Designing a minibinder against peptide deformylase

The target is peptide deformylase from Chloroflexota: MYELNQRVGEKFLSLLPILEIPHPILRKKAKRVRSITKKELNLAYNMVDTMREAGGIGLAANQVGELWRIIVLQMPDEEESRIYFNPEIIKTSGSREVEEGCLSLPGYRGIVNRSMWIKFQGLDHTDQIVKFEAENLLSQALEHEIDHLNGILYTDHLAEHQQLYSVTQEDEEFDEQSVETTESPASIQID

The starting binder is: MDRELFREFAEALRELVEAAQSGKATPELRRRAFRKFKELFRSAEDEEVRAELRRIYEYYRRTGVYEMYGALVRYEKELERR

The two are predicted to dock like this:
């Protein structure tokens, strides 16, 4: 278990390796956390650092090789990350198709079915029970991360007639060399 | 960094994110967002800015538009604190 280290004038990050499909741990069910001690908190904080460094909006402990029911999230408009232990979805309503990707399957995306609304329950980092309703991206992310704790991948929820698709099949690839070349006076400046 | 181009890109990306949450992201929405990204990148002379824009694109390439947008928002807030 990593401890978060702080250094004068610069924050030190304790990054965990992110496991990629088809790593077998991604298919295992995580165990409930029985108590939230410094060990569990340090893991959660390292997961937050790992998620943020990778640019993710969510991460489950299974994805870093730890089979404990811990998830972390941060929505695009939030300043602080969320940490939840023993998260559960206790009620769902509706269905919608959404695009998803995953840090454990880089370069691919798919259209999957998710609930429109959920009721969530779990423990926060202060060992307090939290309950709330979620919609939109938060609802989607919570379902995605809780699935990981059960060994379920977003690819298991592909919408009817949908398949995974690769970023490299999209016309919006960015290649710095290509951009640099097109910015040269000879290749760009024809009005 | 051109703040107007940044805002234009952020708006185009937010529109794409909203469409993705309903399975309605079209190739045209994606092309528009990435045209704005390329314009912004070309306008950036500061290497620290260019490095951060590369990082934001890498999140898109690895995972998706939500992650790209989240990184962009975090970068915007970091710039406001400087």
């Amino acid at each position: 278990m990593y401890e978060l280290n702080q250094r004068v004038g610069e924050k030190f990050l304790s990054l965990l390796p992110i496991l990629e499909i088809p790593h077998p741990i991604l298919r295992k069910k995580a165990k409930r956390v029985r108590s939230i001690t410094k060990k569990e908190l340090n893991l959660a904080y390292n997961m937050v650092d790992t998620m943020r460094e990778a640019g993710g909006i969510g991460l489950a402990a299974n994805q870093v090789g730890e089979l404990w029911r811990i998830i972390v999230l941060q929505m695009p408009d939030e300043e602080e990350s969320r940490i939840y232990f023993n998260p559960e979805i206790i009620k769902t309503s509706g269905s919608r198709e959404v695009e998803e990707g995953c840090l454990s399957l880089p370069g691919y995306r798919g259209i999957v079915n998710r609930s429109m609304w959920i009721k969530f329950q779990g423990l926060d980092h202060t060992d307090q029970i939290v309950k709330f309703e979620a919609e939109n991206l938060l609802s989607q992310a919570l379902e995605h991360e809780i699935d990981h704790l059960n060994g379920i991948l977003y690819t298991d929820h592909l919408a009817e007639h949908q398949q995974l698709y690769s970023v490299t099949q999209e016309d919006e690839e960015f290649d710095e060399q290509s951009v640099e070349t097109t910015e040269s006076p000879a290749s760009i400046q024809i009005d | 960094m051109d703040r107007e181009l940044f805002r234009e890109f952020a708006e185009a990306l937010r529109e794409l994110v909203e469409a993705a949450q309903s399975g309605k992201a079209t190739p045209e929405l994606r092309r528009r967002a990435f045209r704005k990204f390329k314009e912004l990148f070309r306008s950036a002379e500061d290497e620290e800015v260019r490095a951060e824009l590369r990082r934001i694109y890498e999140y898109y390439r690895r995972t998706g538009v939500y992650e790209m947008y989240g990184a962009l928002v975090r970068y915007e807030k970091e710039l406001e604190r400087r």

Every structure and outcome here is a computed prediction about the interface, and none was measured in a laboratory.

Problem: The baseline, meaning the best design so far, begins as the starting binder. Its Tyr66, in helix 4, lies against target Glu99, Leu137 and Gln140, hydrogen bonding to Gln140 and the Glu99 backbone. Is Tyr66Phe deleterious to binding?

Solution: Yes, it is predicted to be strongly deleterious, and is dropped. The binder can no longer be placed reliably on the target. Phenylalanine lacks only the hydroxyl, so that group's hydrogen bonds probably anchor the ring.

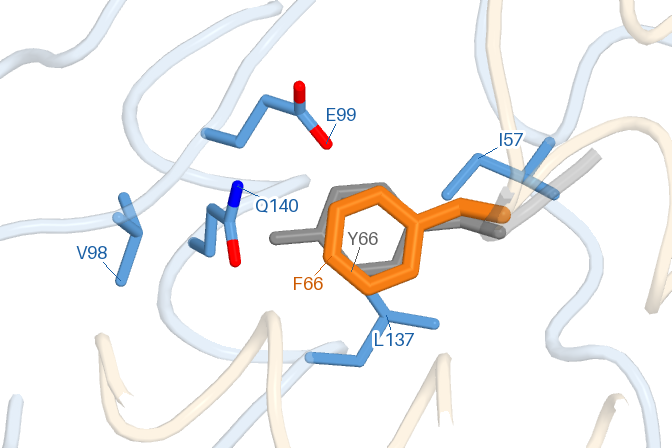
Tyr66Phe near target Glu99, Leu137 and Gln140, with the old side chain gray, the new one orange and target residues blue. The close-ups each come from a single predicted structure, whose polar contacts are dashed; only those that persist from model to model count as bonds in the text.

Problem: Binder Tyr59, in helix 3, rests on target Ala54 and Gly55. Can you tell me whether Tyr59Phe improves or worsens binding?

Solution: It improves predicted binding and joins the baseline. The ring keeps both partners, while binder Arg50 loses its salt bridge to target Glu176. The small target residues under the ring have no polar side chains, which may make a hydroxyl unhelpful here.

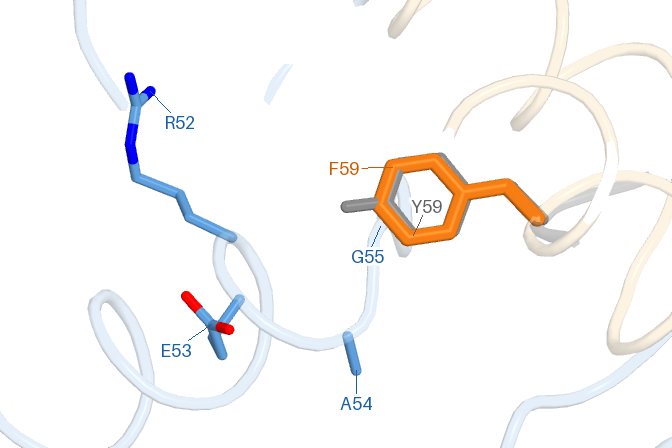
Tyr59Phe beside target Ala54 and Gly55.

Problem: In helix 3, binder Arg54 forms a salt bridge with target Glu176. Binder Tyr60 touches target Val167 and hydrogen bonds to Glu170 and, through its backbone, Arg109. What is the verdict on Arg54Lys+Tyr60Phe?

Solution: Detrimental in the prediction, so the baseline stands. Lysine keeps the salt bridge, while phenylalanine meets target Val167 and Glu172 but makes neither hydrogen bond. Those lost bonds may be the cost, though the trial cannot separate the substitutions.

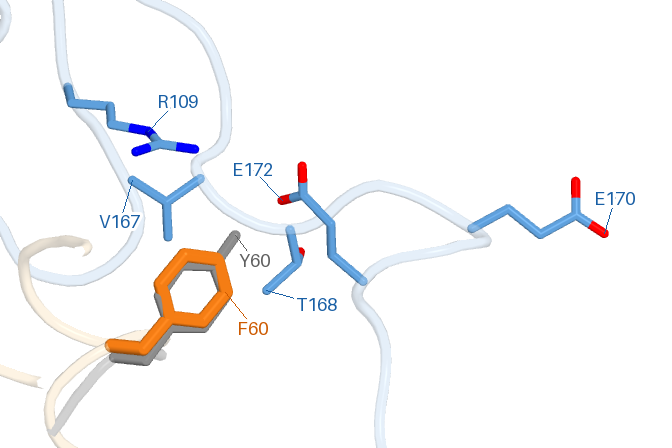
Tyr60Phe among target Arg109, Val167, Glu170 and Glu172.

Problem: Binder Gln21, in helix 1, leans on target Leu137, and its backbone hydrogen bonds to target Arg96. If we make Gln21Glu, do we lose affinity?

Solution: Yes, predicted affinity falls sharply, and glutamine stays. No dependable binding arrangement emerges. The two side chains are similar in size, so the likely problem is a negative charge against nonpolar leucine, or the loss of the amide.

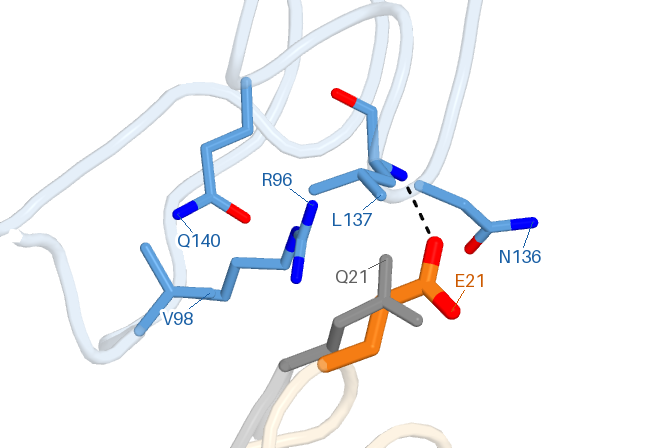
Gln21Glu with target Arg96, Asn136 and Leu137.

Problem: Binder Phe34, in helix 2, contacts target Glu172. Does Phe34Leu give tighter, looser or the same binding?

Solution: About the same, as modelled, and it is not adopted. Leucine only grazes target Asp171 and Phe174, and binder Phe41 and Arg50 lose contacts too. The aromatic ring seems dispensable in this baseline.

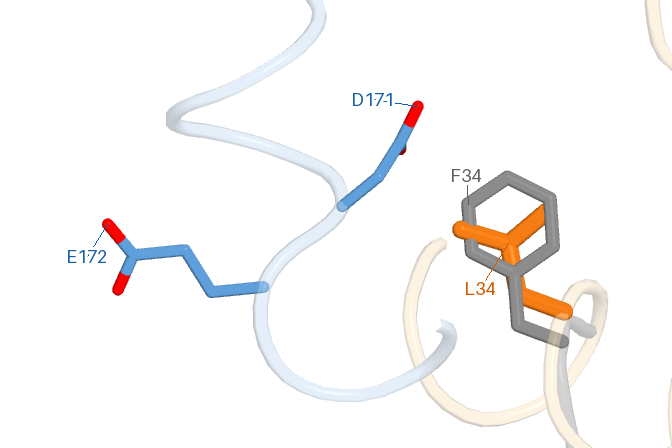
Phe34Leu near target Asp171 and Glu172.

Problem: Binder Gln21 still touches target Leu137 and bonds through its backbone to target Arg96. Is the Gln21Tyr variant going to bind worse?

Solution: Yes, it is predicted to bind far worse, and is discarded. Tyrosine keeps both contacts, but binder Ala20 and Gly23 lose their backbone hydrogen bonds to target Glu99 and Glu97. The bulky ring probably pries this segment off the target strand. Taken with the glutamate result, this suggests that both size and polarity matter here.

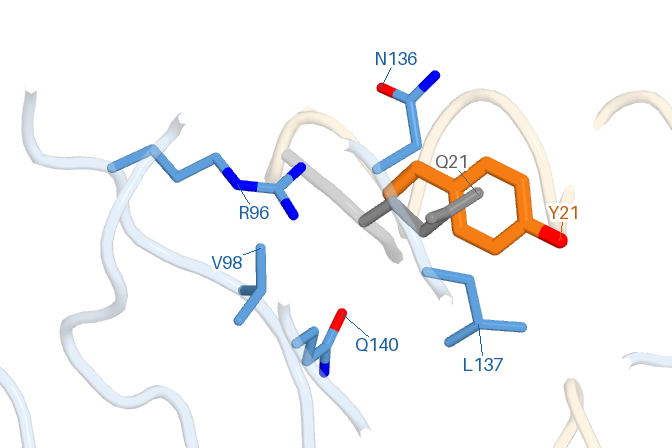
Gln21Tyr with target Arg96, Val98 and Leu137.

Problem: Gly23, in a binder loop, pairs backbone to backbone with target Glu97, and binder Tyr69, in helix 4, lies on target Pro76. Is Gly23Ile+Tyr69Arg deleterious to binding?

Solution: Yes, severely so in the prediction, and neither is kept. The variant finds no convincing position on the target. Isoleucine may prevent a turn that glycine allows, or arginine may suit proline less well than a ring does. Either could be responsible.

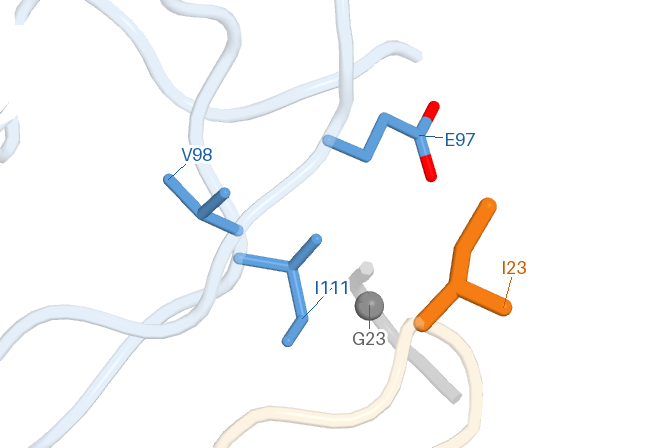
Gly23Ile near target Glu97, Val98 and Ile111.

Problem: Binder Glu67, in helix 4, sits along the target loop of Gly55, Gly56 and Ile57. Does Glu67Asn improve or worsen binding?

Solution: It greatly worsens predicted binding, so glutamate remains. Asparagine still touches both glycines and even adds a hydrogen bond to the target Ile57 backbone, while binder Phe41 leaves target Phe174. The contacts do not readily explain so large a drop; glutamate's length or charge may matter.

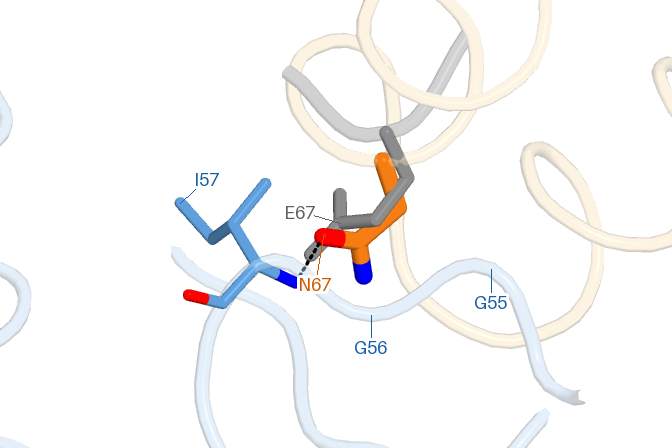
Glu67Asn beside target Gly55, Gly56 and Ile57.

Problem: Binder Tyr66 now nestles among target Ile57, Glu99, Leu137 and Gln140, with its hydrogen bonds intact. What is the verdict on Tyr66Glu?

Solution: It is predicted to be highly detrimental, and the baseline holds. No trustworthy complex is found. Glutamate offers neither a ring nor a hydroxyl donor, and its charge probably sits badly beside target Glu99.

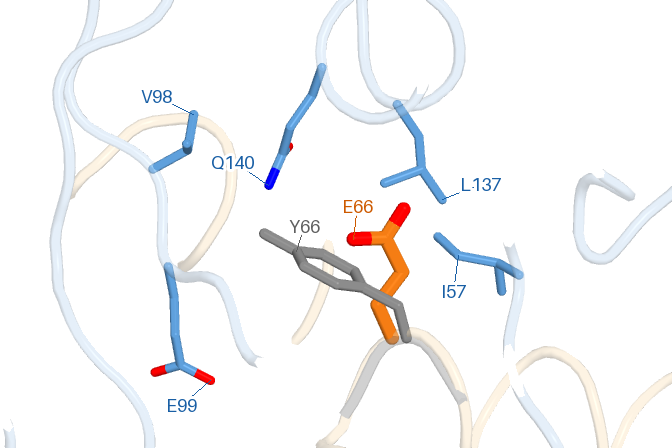
Tyr66Glu laid onto the earlier design's pose, with target Ile57, Glu99, Leu137 and Gln140.

Problem: Binder Lys77, in helix 4, forms a salt bridge with target Glu79 and a hydrogen bond to the target Asp77 backbone. If we make Lys77Arg, do we lose affinity?

Solution: No, we gain predicted affinity, and Lys77Arg enters the baseline. Arginine keeps the hydrogen bond and lies against Glu79 without the salt bridge, while binder Arg62 regains contact with target Pro106. Its longer, flatter side chain may fit this acidic loop better.

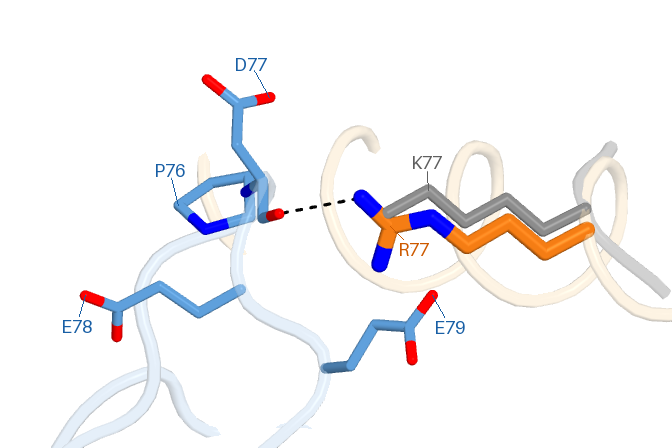
Lys77Arg with target Asp77, Glu78 and Glu79.

Problem: Binder Arg54 still pairs its charge with target Glu176. Does Arg54Ala make binding tighter, looser or the same?

Solution: Looser, as computed, so arginine is retained. Alanine makes no lasting contact, and binder Arg30 and Phe34 let go of target Glu172. A long, positive side chain probably helps hold this acidic stretch.

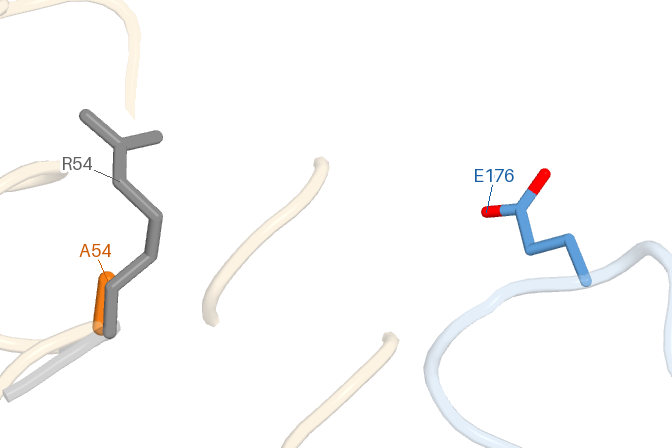
Arg54Ala opposite target Glu176.

Problem: With Arg77 now in the binder, its Tyr66 still touches target Ile57 and Leu137 and bonds to target Glu99 and Gln140. Is Tyr66Phe going to bind worse in this setting?

Solution: Yes, far worse by prediction, and it is set aside. The ring keeps only Leu137, and binder Ala20 and Gln21 lose hydrogen bonds to the target backbone. The hydroxyl appears to steady the neighboring helix 1 contacts as well as its own ring.

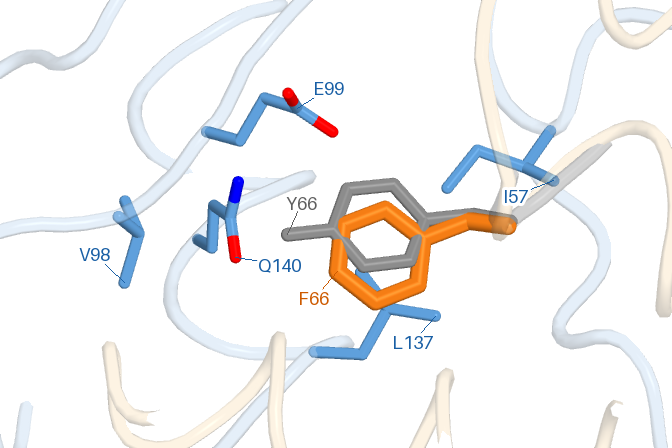
Tyr66Phe among target Ile57, Glu99, Leu137 and Gln140.

Problem: Binder Glu78, in helix 4, has no consistent contact with the target. Is Glu78Lys deleterious to binding?

Solution: Yes, it is predicted to be deleterious, and glutamate stays. Lysine finds no partner either, yet contacts shift elsewhere, with binder Arg30 trading target Glu172 for Glu170. No direct contact explains the result, though reversing the charge might disturb the binder itself.

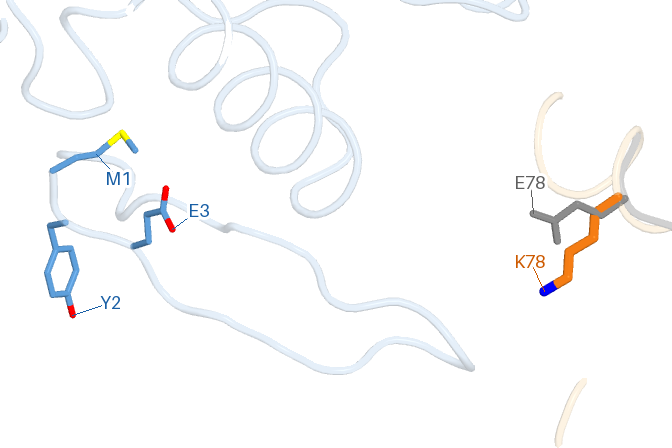
Glu78Lys with target Met1, Tyr2 and Glu3.

Problem: Binder Tyr57, in helix 3, touches target Phe174 and hydrogen bonds to the target Glu172 backbone. Binder Val73, in helix 4, just brushes target Pro76. Can you tell me whether Tyr57Leu+Val73Lys improves or worsens binding?

Solution: Neither; the prediction looks neutral, and the baseline is unchanged. Leucine keeps Phe174 without the hydrogen bond, and lysine meets Pro76 more fully. The effects may both be small, or may cancel.

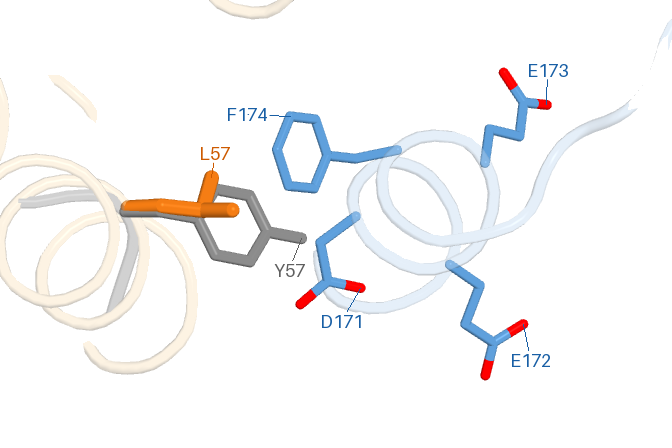
Tyr57Leu near target Glu172 and Phe174.

Problem: Binder Tyr57 thus still contacts target Glu172 and Phe174, while binder Gly70, in helix 4, scarcely reaches target Pro76. What is the verdict on Tyr57Leu+Gly70Ala?

Solution: Beneficial, as modelled, and both join the baseline. The binder shifts, with leucine against target Phe174 and Glu176 and alanine against Pro76. The added methyl may fill a small gap and steady the helix, but neither substitution is tested alone, so the gain belongs to the pair.

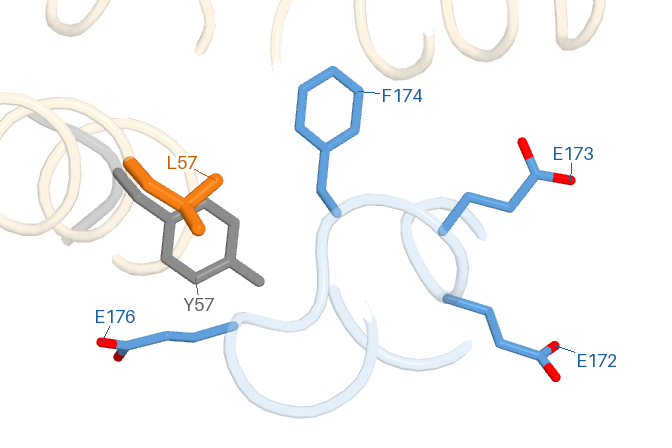
Tyr57Leu with target Glu172, Phe174 and Glu176.

Problem: Binder Thr63, in helix 3, touches target Cys102. If we make Thr63Ile, do we lose affinity?

Solution: No, predicted affinity is about the same, and threonine stays. Isoleucine also reaches target Gly55 and Leu103, while binder Tyr66 loses target Ile57. The site seems to accept either branched side chain without rewarding the extra contact.

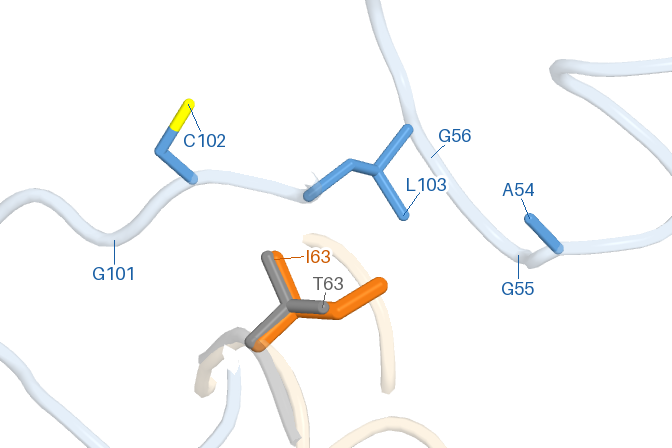
Thr63Ile among target Gly55, Cys102 and Leu103.

Problem: Binder Ala70 now rests against target Pro76. Give a verdict on Ala70His: tighter, looser or the same binding?

Solution: Much looser, the prediction says, so alanine remains. The binder's placement becomes uncertain. Since glycine and alanine both fit, histidine is probably too large for the space.

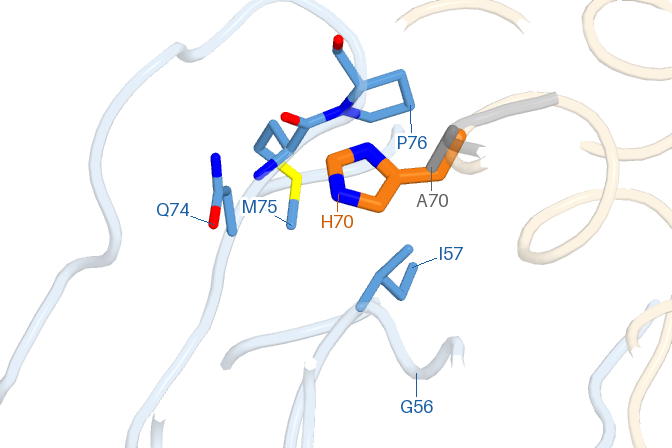
Ala70His laid onto the earlier design's pose, with target Ile57, Met75 and Pro76.

Problem: Binder Phe37, in helix 2, touches target Val179. Binder Tyr66 retains target Ile57 and Leu137 and its hydrogen bonds to Glu99 and Gln140. Is the Phe37Tyr+Tyr66Phe variant going to bind worse?

Solution: Yes, it is expected to bind worse, and is not kept. The binder moves, its Tyr37 has no stable partner, and its Phe66 keeps only Leu137. Binder Ala20, Gln21 and Gly23 also lose hydrogen bonds. This resembles Tyr66Phe alone, though the part played by Phe37Tyr is unknown.

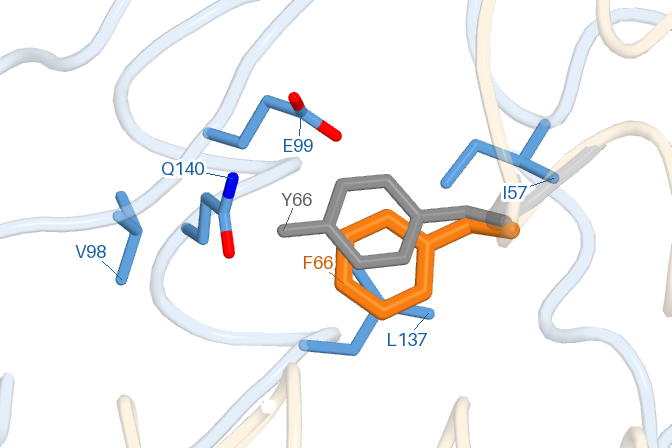
Tyr66Phe beside target Ile57, Glu99, Leu137 and Gln140.

The best design carries Tyr57Leu+Tyr59Phe+Gly70Ala+Lys77Arg and is predicted to bind far better than the start, with a confidently modelled interface: MDRELFREFAEALRELVEAAQSGKATPELRRRAFRKFKELFRSAEDEEVRAELRRILEFYRRTGVYEMYAALVRYERELERR

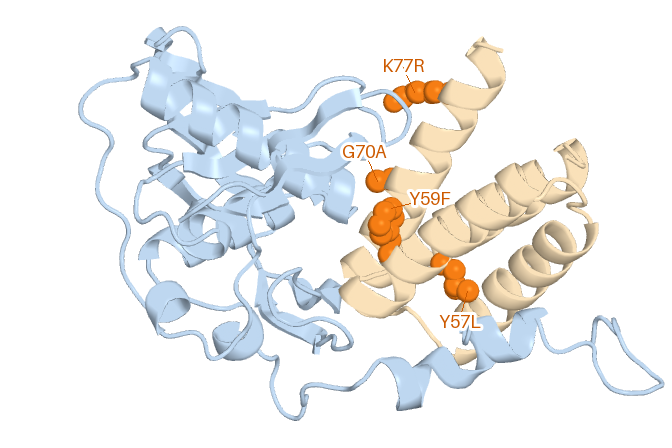
The whole final complex, with the target pale blue, the binder pale orange and side chains that differ from the start as orange spheres.

The predictions favor a binder anchored by Tyr66, whose hydroxyl reaches target Gln140 and the Glu99 backbone. Nearby, they favor a neutral amide at binder position 21, with Ala20 and Gly23 paired to the target strand. Along the target's loops, they prefer Glu67, a plain aromatic ring at 59 and arginine at 77. Toward its acidic end, they favor a long, positive side chain at binder position 54. Leucine at 57 and a small alanine at 70 help as a pair, while positions 34 and 63 tolerate the nonpolar replacements tried.

The predictions disfavor removing the hydroxyl at binder position 66, placing an acid or a large ring at 21, shortening Glu67 to asparagine, crowding position 70 and reversing the charge at 78. Gly23, Tyr60 and Tyr69 also look worth keeping in the binder, though that evidence comes only from paired substitutions.